# A nanobody against toxin HicA: mutations at the interface

A tyrosine on a helix of the bacterial toxin HicA marked this site, with an arginine and a lysine nearby in the sequence. A short strand and histidine-bearing loops completed the surface.

Target sequence: MSSAERLLARMRQTAAGWGQDNLDALYKGFGFQAREGKHTVYKHPKYPQLRATVPRHGSLAKGYVRYAVKLIDTLKSLEEGGDE

Starting nanobody: EVQLLESGGGEVQPGGSLRLSCAASGFTLSNYFMSWYRQAPGKQREWVSTIGGLDFIEYAESVKGRFTISRDNAKNTLYLQMSSLRAEDTAVYYCAKSEEQYFGEDYGEEGVDYWGQGTLVTVKP

In silico complex, binder last:
């Protein structure tokens, strides 16, 4: 199990206590590419509809973590089904 | 230009239901986090619910189980189905468009790009 998959499993257990650095490791570990600006934007190169904006905070609101989990779960579903 | 036009407010008895609508123009609604906020007289505006991409939906605890947020992408319209209404639900309800996929620190107003004009919901005592 990769470090990104271990992060995902922990974030499924709780959305509390995570920061931007943790989501950065999660997204990059699942192949998302980061673009820096006012906030960091993560976008998957194969599935560009999968993208998220994350503020640069050491402690994030839980919604950002829950949304990240949903994005990764959706990515896994697309990879299994072969969707475009 | 971006416009958000709320409708569906009115008076209702306790336990009643209303469906609020927010017709959006000038942008594709499904590309943004869309939210409902409400402001009771003399109180600060508070977050009610948010819908984002991938059917991501969140509710404030005070409305969870009673309110349902949804959207119709073909009509570019956001909805709030309210049921089991209580006196404390009396407020002006606002449709809000986020800046991209950003919803502030904790669904705070700093993430809101555009506001609608509001529609009044009154739950009779």
């Amino acid at each position: 199990m990769s470090s990104a998959e271990r992060l995902l499993a922990r974030m499924r257990q709780t959305a509390a206590g995570w920061g931007q650095d943790n989501l950065d490791a999660l997204y990059k570990g699942f192949g998302f590419q980061a673009r820096e600006g006012k906030h960091t934007v993560y976008k998957h190169p194969k599935y560009p509809q999968l993208r998220a904006t994350v503020p640069r905070h050491g402690s994030l609101a839980k919604g950002y973590v829950r949304y990240a989990v949903k994005l990764i779960d959706t990515l896994k579903s697309l990879e299994e089904g072969g969707d475009e | 230009e971006v416009q958000l036009l709320e409708s569906g407010g009115g008076e209702v008895q306790p336990g009643g239901s209303l469906r609020l609508s927010c017709a959006a123009s000038g942008f594709t609604l499904s590309n943004y986090f869309m939210s409902w906020y409400r402001q009771a007289p003399g109180k600060q505006r508070e977050w009610v619910s948010t819908i984002g991409g991938l059917d991501f939906i969140e509710y404030a605890e005070s409305v969870k189980g009673r309110f349902t947020i949804s959207r119709d992408n073909a009509k570019n319209t956001l909805y709030l189905q309210m049921s089991s209404l209580r006196a404390e639900d009396t407020a002006v309800y606002y449709c809000a468009k986020s800046e991209e996929q950003y919803f502030g620190e904790d669904y705070g107003e700093e993430g809101v790009d555009y506001w609608g004009q509001g529609t009044l919901v009154t739950v009779k005592p």

All structures and outcomes here were computed, and none was checked by experiment. Numbering runs sequentially along each chain and follows no antibody scheme.

In the starting model, the binder's CDR1 placed Phe33 against that tyrosine, target Tyr67. CDR2 lay along the same helix, while CDR3 reached target Tyr64, the strand and the loops. Each variant was built on the best design so far, called the working design.

## Phe56Lys

Once Phe56Lys was made, the predicted interaction was severely undermined. The CDR2 phenylalanine had rested against target Arg66, Tyr67 and Lys70, and the variant had no reliable pose. Trading a ring for a positive charge beside basic residues probably cost packing and added repulsion. Phe56 stayed.

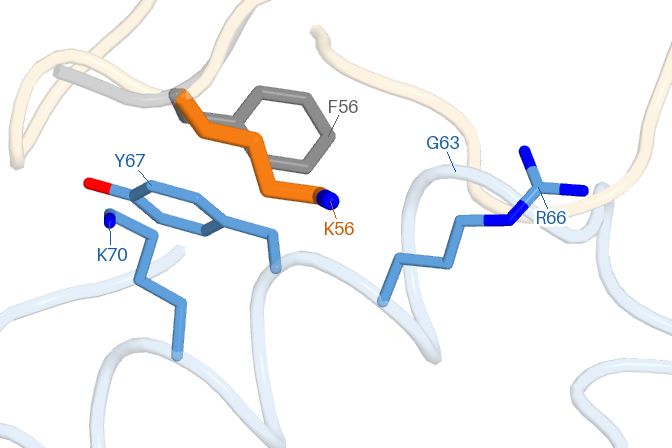
Phe56Lys overlaid on the earlier pose, with the old side chain gray, the new one orange, and target Gly63, Arg66, Tyr67 and Lys70 blue. Each close-up shows one of several predicted models, with close polar atoms joined by dashes; the discussion ignores those that don't recur across predictions.

## Glu58Ala + Glu99Asp + Gln101Pro

Carrying Glu58Ala + Glu99Asp + Gln101Pro, the binder was impaired in predicted binding and was set aside. Glu58 in CDR2 had formed a salt bridge with target Arg66. In CDR3, Glu99 had grazed target Lys38, while Gln101 had touched target Ala52 and hydrogen-bonded to Tyr67. The variant could not be placed with confidence, and no single mutation could be blamed.

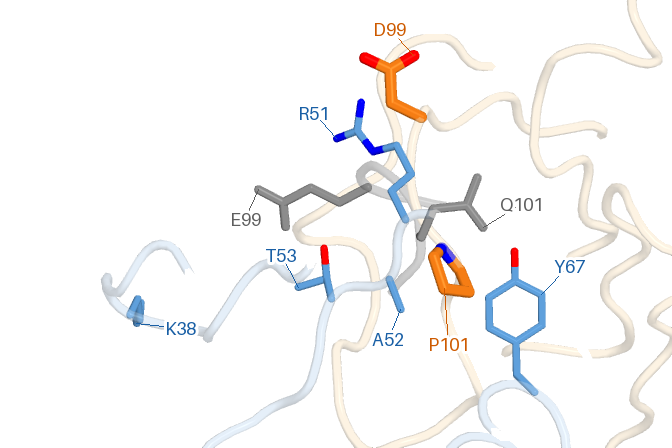
Gln101Pro and Glu99Asp with target Lys38, Ala52 and Tyr67.

## Phe33Trp

Phe33Trp, placed in the working design, shifted computed binding favorably and was kept. Both rings lay against target Tyr67, but the larger indole may have covered it better. Elsewhere, binder Glu58 reached target Gly63 and binder Glu100 reached target Thr53. The gain came despite some lost contacts, including Gln101's hydrogen bond to target Tyr67, and despite framework Lys64 approaching the like-charged target Arg66.

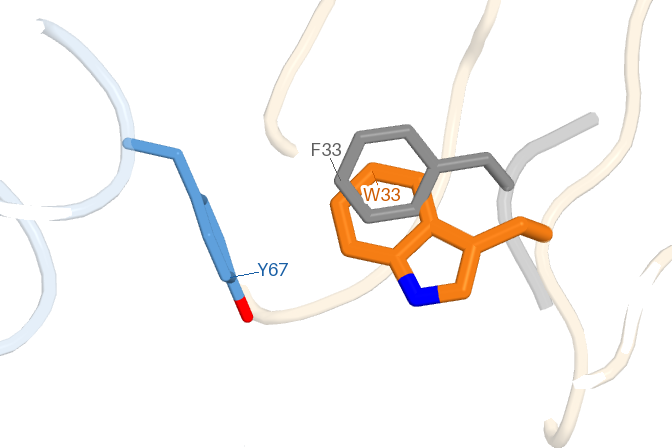
Phe33Trp beside target Tyr67.

## Tyr107Thr

The binder with Tyr107Thr was expected to bind about as avidly as the working design. The CDR3 tyrosine had leaned on target His39 and Pro55, whereas threonine reached only Pro55. Binder Glu100 gained a salt bridge to target Arg51 and a hydrogen bond to Thr53, perhaps offsetting that loss. The mutation was not adopted.

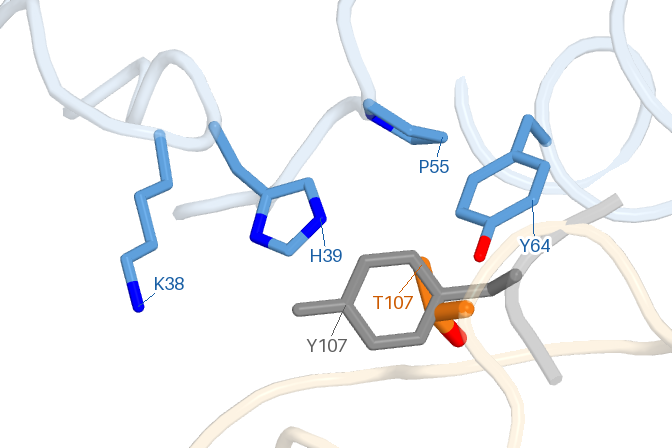
Tyr107Thr with target His39 and Pro55.

## Tyr107Glu

Tyr107Glu was classed as affinity-enhancing by prediction. Glutamate gave up target Pro55 but stayed against His39 and hydrogen-bonded to both His39 and His57. Binder Glu100 gained the same bonds as in the threonine variant, so the histidine pairing, well suited to a carboxylate, was the likelier source of the advantage. Glu107 joined the working design.

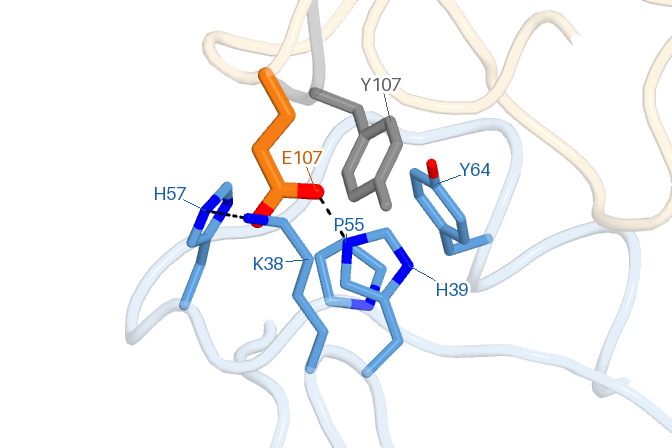
Tyr107Glu with target His39, Pro55 and His57.

## Glu105Asp

The Glu105Asp variant roughly kept its predicted affinity. Glu105 in CDR3 had only skimmed target Ser59, Leu60 and Ala61. The shorter aspartate touched and hydrogen-bonded to target Tyr64, and binder Glu58 bonded to the backbone of target Gly63. These additions brought no clear benefit, and the working design stood.

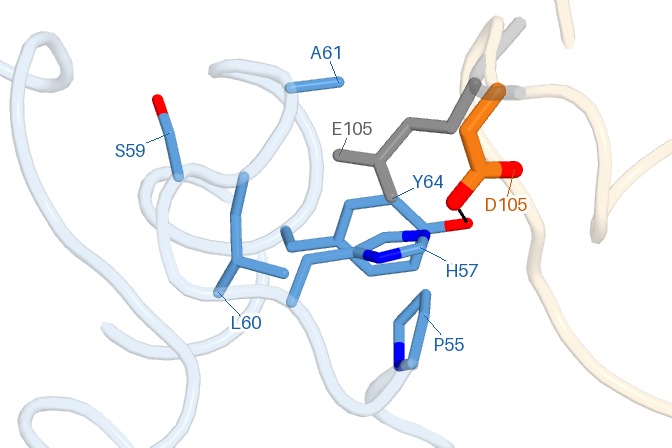
Glu105Asp with target Ser59, Leu60, Ala61 and Tyr64.

## Phe56Leu

With Phe56Leu in place, the modelled interaction was weakened. Leucine still met target Arg66, Tyr67 and Lys70 and added Gly63, although binder Gln101 left target Ala52. A flat aromatic ring probably fitted this stretch of helix better than a branched aliphatic chain. Phe56 was retained.

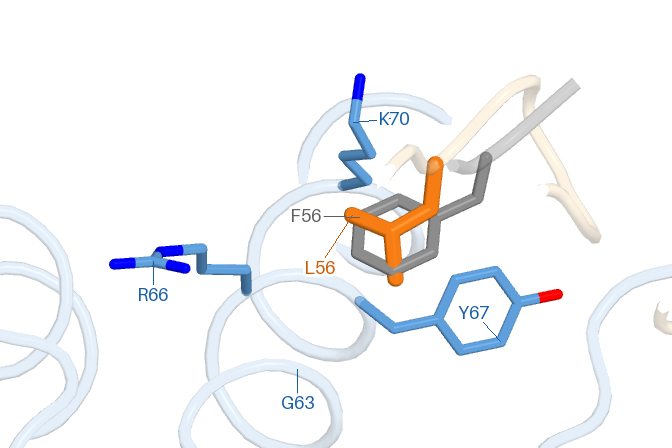
Phe56Leu with target Gly63, Arg66, Tyr67 and Lys70.

## Glu107Phe

Carrying Glu107Phe, the binder fell below the working design in predicted binding. Phenylalanine, unable to replace the hydrogen bonds to target His39 and His57, settled against Ala61. Binder Glu100 also lost its bonds to target Arg51 and Thr53. Nonpolar contact apparently did not repay these polar losses, so Glu107 remained.

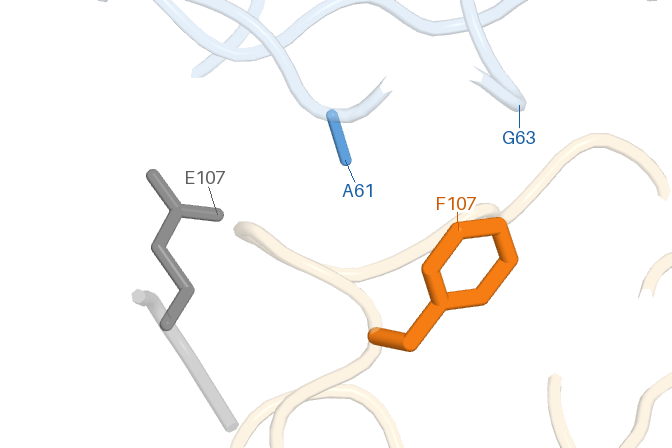
Glu107Phe with target Ala61 and Gly63, the old binder overlaid on the new pose.

## Glu58Ala

Introduced alone, Glu58Ala shifted computed binding sharply for the worse. Glutamate had lain against target Gly63 and Arg66, pairing with the arginine's charge, while alanine held no lasting contact. This suggested that the salt bridge and its accompanying packing anchored CDR2. Glu58 was kept.

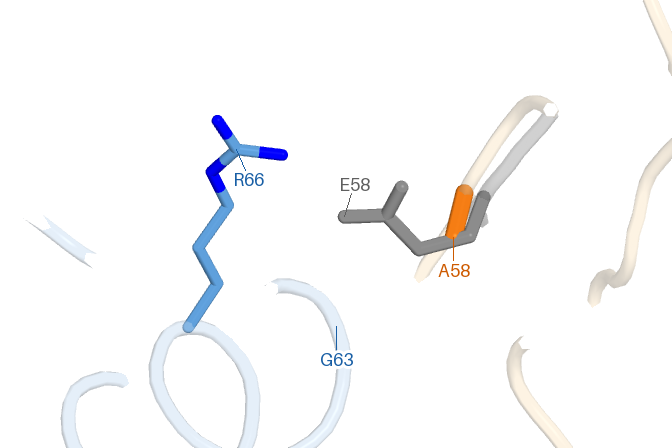
Glu58Ala with target Gly63 and Arg66.

## Glu105Asp + Asp106Ser + Glu110Trp

The binder with Glu105Asp + Asp106Ser + Glu110Trp was expected to bind more avidly, and all three CDR3 mutations were carried forward. Asp105 touched and hydrogen-bonded to target His57, which binder Asp106 had only brushed; Ser106 made no stable contact. Position 110 exchanged a salt bridge with target Lys38 for tryptophan packing against His39 and Thr53, with a hydrogen bond to His39.

Binder Glu107 meanwhile lost its packing against target His39 and its bond to His57, so the histidines had partly changed partners. Glu105Asp alone had been neutral, which implied a role for the other mutations without isolating either.

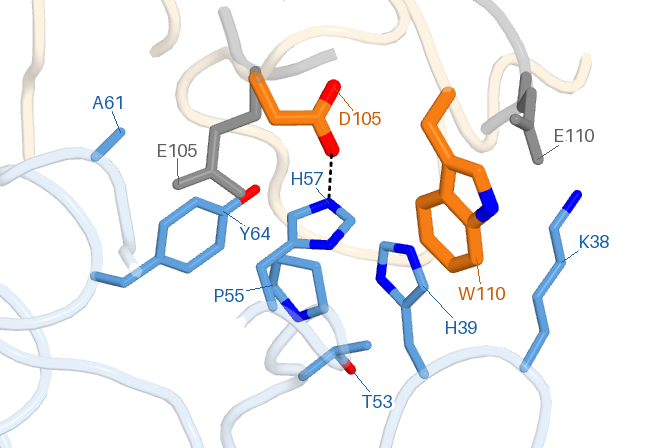
Glu105Asp and Glu110Trp with target Lys38, His39, Thr53 and His57.

## Phe56Ala + Phe103Arg + Asp105Ser

Phe56Ala + Phe103Arg + Asp105Ser was predicted to be strongly affinity-reducing and was discarded. It removed the CDR2 ring from the helix, the CDR3 ring from target Gly63, Tyr64 and Tyr67, and the carboxylate from target His57. No dependable pose emerged, and the individual costs could not be separated.

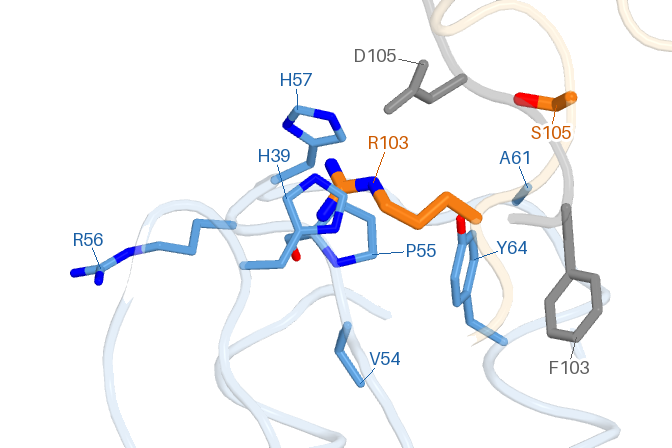
Phe103Arg and Asp105Ser overlaid on the earlier pose, with target His39, His57 and Tyr64.

## Phe103Gly

The Phe103Gly variant lost much of its predicted affinity. Phenylalanine had nestled against target Gly63, Tyr64 and Tyr67, with a backbone hydrogen bond to Tyr64. Glycine scarcely reached target Thr53 and Tyr64, the pose moved, and binder Glu100 lost its salt bridge. The ring probably helped seat CDR3, and glycine's flexibility may have compounded its loss. Phe103 stayed.

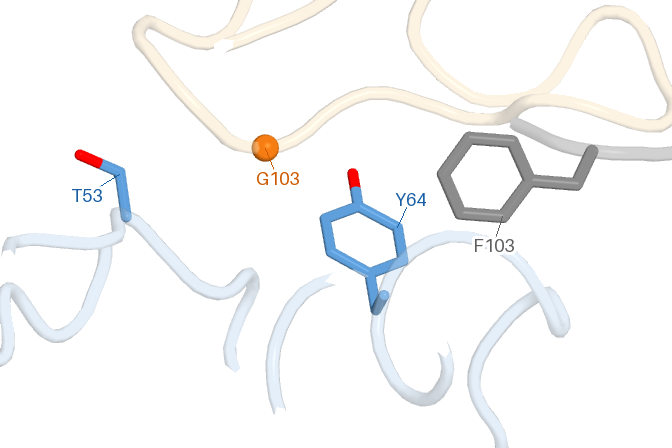
Phe103Gly with target Thr53 and Tyr64, the old binder overlaid on the new pose.

## Trp33Phe

Once Trp33Phe restored the original residue, the modelled interaction was greatly undermined. Either ring contacted target Tyr67, so the local contacts did not explain the size of the drop. Binder Glu100 lost its bonds to target Arg51 and Thr53, although binder Glu107 and Trp110 gained loop contacts. Tryptophan may have supported CDR3's placement indirectly, and it was retained.

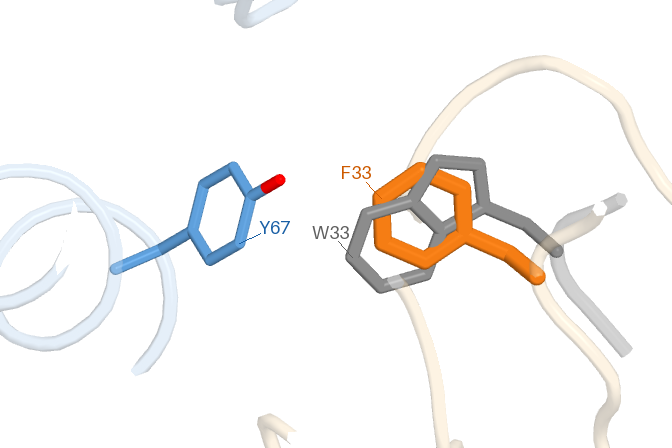
Trp33Phe beside target Tyr67.

## Glu58Asp + Tyr102Asn + Gly104Arg

Carrying Glu58Asp + Tyr102Asn + Gly104Arg, the binder was heavily impaired in predicted binding and was dropped. Asp58 kept the salt bridge to target Arg66 and the bond to Gly63's backbone, but no longer packed against them. Binder positions 102 and 104 were marginal contacts before and after, and Asp105 lost its packing against target His57. Shorter reach or an altered loop shape could have contributed, but the contacts left the cause unclear.

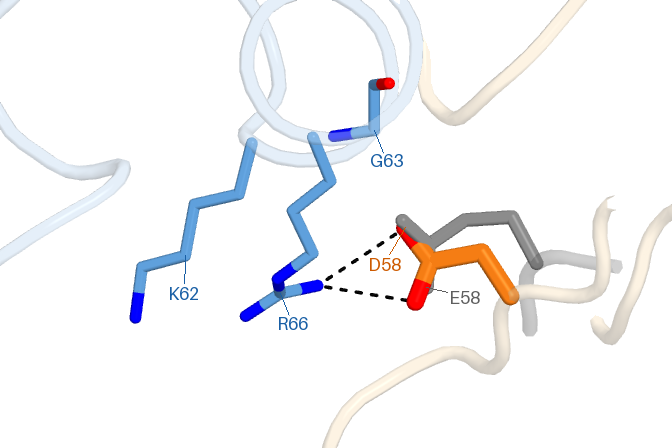
Glu58Asp with target Lys62, Gly63 and Arg66.

## Glu100Gly

Glu100Gly, placed in the working design, shifted computed binding unfavorably. Glycine gave up the salt bridge to target Arg51 and the hydrogen bond to Thr53, probably loosening CDR3's hold on the strand. Binder Phe103 also left target Tyr67, and binder Asp105 switched its hydrogen bond from target His57 to Tyr64. Glu100 remained.

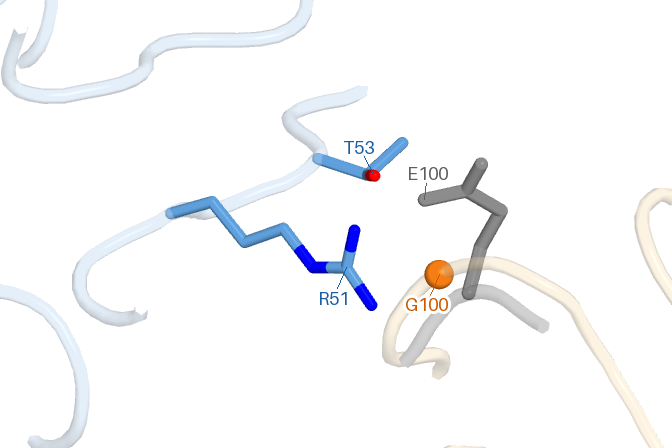
Glu100Gly with target Arg51 and Thr53.

## Glu58Met + Glu100Asp + Phe103Pro

The binder with Glu58Met + Glu100Asp + Phe103Pro was expected to bind far less avidly and was not kept. Met58 touched only target Gly63, and Asp100 hardly reached target Thr53, so neither retained its salt bridge. Pro103 preserved the packing and backbone bond with target Tyr64 but lost Gly63 and Tyr67. The binder moved on the target, plausibly because several anchors weakened together.

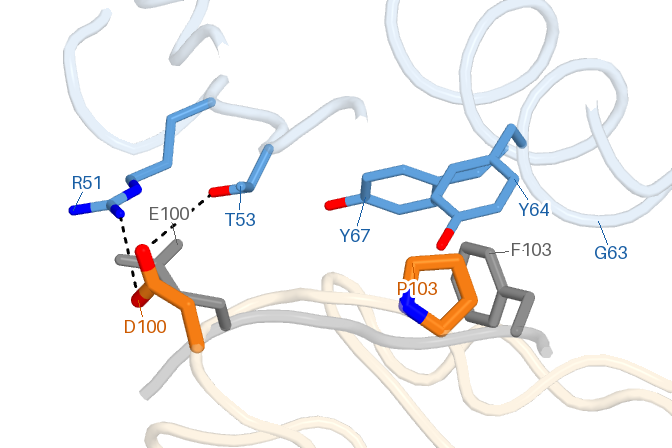
Phe103Pro and Glu100Asp with target Arg51, Thr53, Tyr64 and Tyr67.

## Phe56Arg + Phe103Val + Gly104Ala

Phe56Arg + Phe103Val + Gly104Ala was classed by prediction as strongly affinity-reducing and was set aside. Both phenylalanines had bordered target Tyr67, whereas Gly104 had made only glancing contact. No trustworthy pose was found. The loss agreed with earlier substitutions at binder positions 56 and 103, though each mutation's share was unknown.

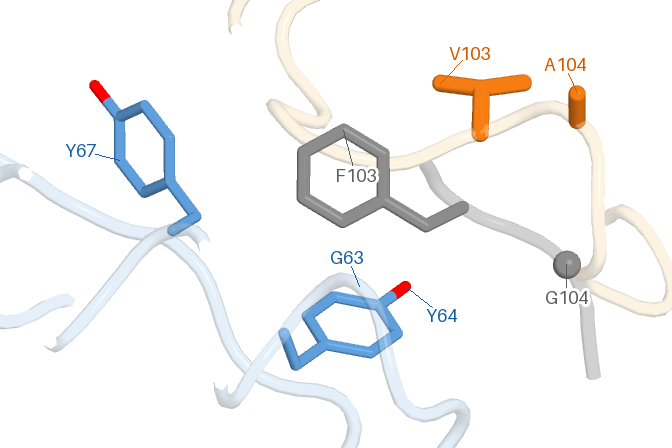
Phe103Val and Gly104Ala with target Gly63, Tyr64 and Tyr67.

## The final design and what HicA wants

The best design carried Phe33Trp + Glu105Asp + Asp106Ser + Tyr107Glu + Glu110Trp. It was predicted to bind far better than the start, with a confidently modelled interface.

Final sequence: EVQLLESGGGEVQPGGSLRLSCAASGFTLSNYWMSWYRQAPGKQREWVSTIGGLDFIEYAESVKGRFTISRDNAKNTLYLQMSSLRAEDTAVYYCAKSEEQYFGDSEGEWGVDYWGQGTLVTVKP

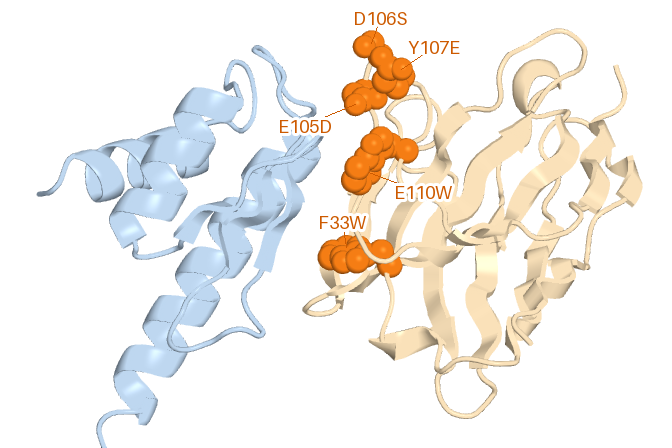
The final complex, with the target pale blue, the binder pale orange and side chains that differ from the start as orange spheres.

The predictions favored aromatic binder residues around target Tyr67: tryptophan at 33 and phenylalanine at 56 and 103. They also favored glutamates at 58 and 100, paired with target Arg66 and Arg51. Binder Leu54 and Gln101 added contacts along the helix and strand, but neither was tested alone.

Near target His39 and His57, the predictions favored hydrogen-bonding partners, first binder Glu107 and later Asp105 and Trp110, which arrived together with Ser106. They disfavored shrinking the aromatic anchors, removing the arginine-paired glutamates, or placing a positive charge at binder position 56 beside the basic helix.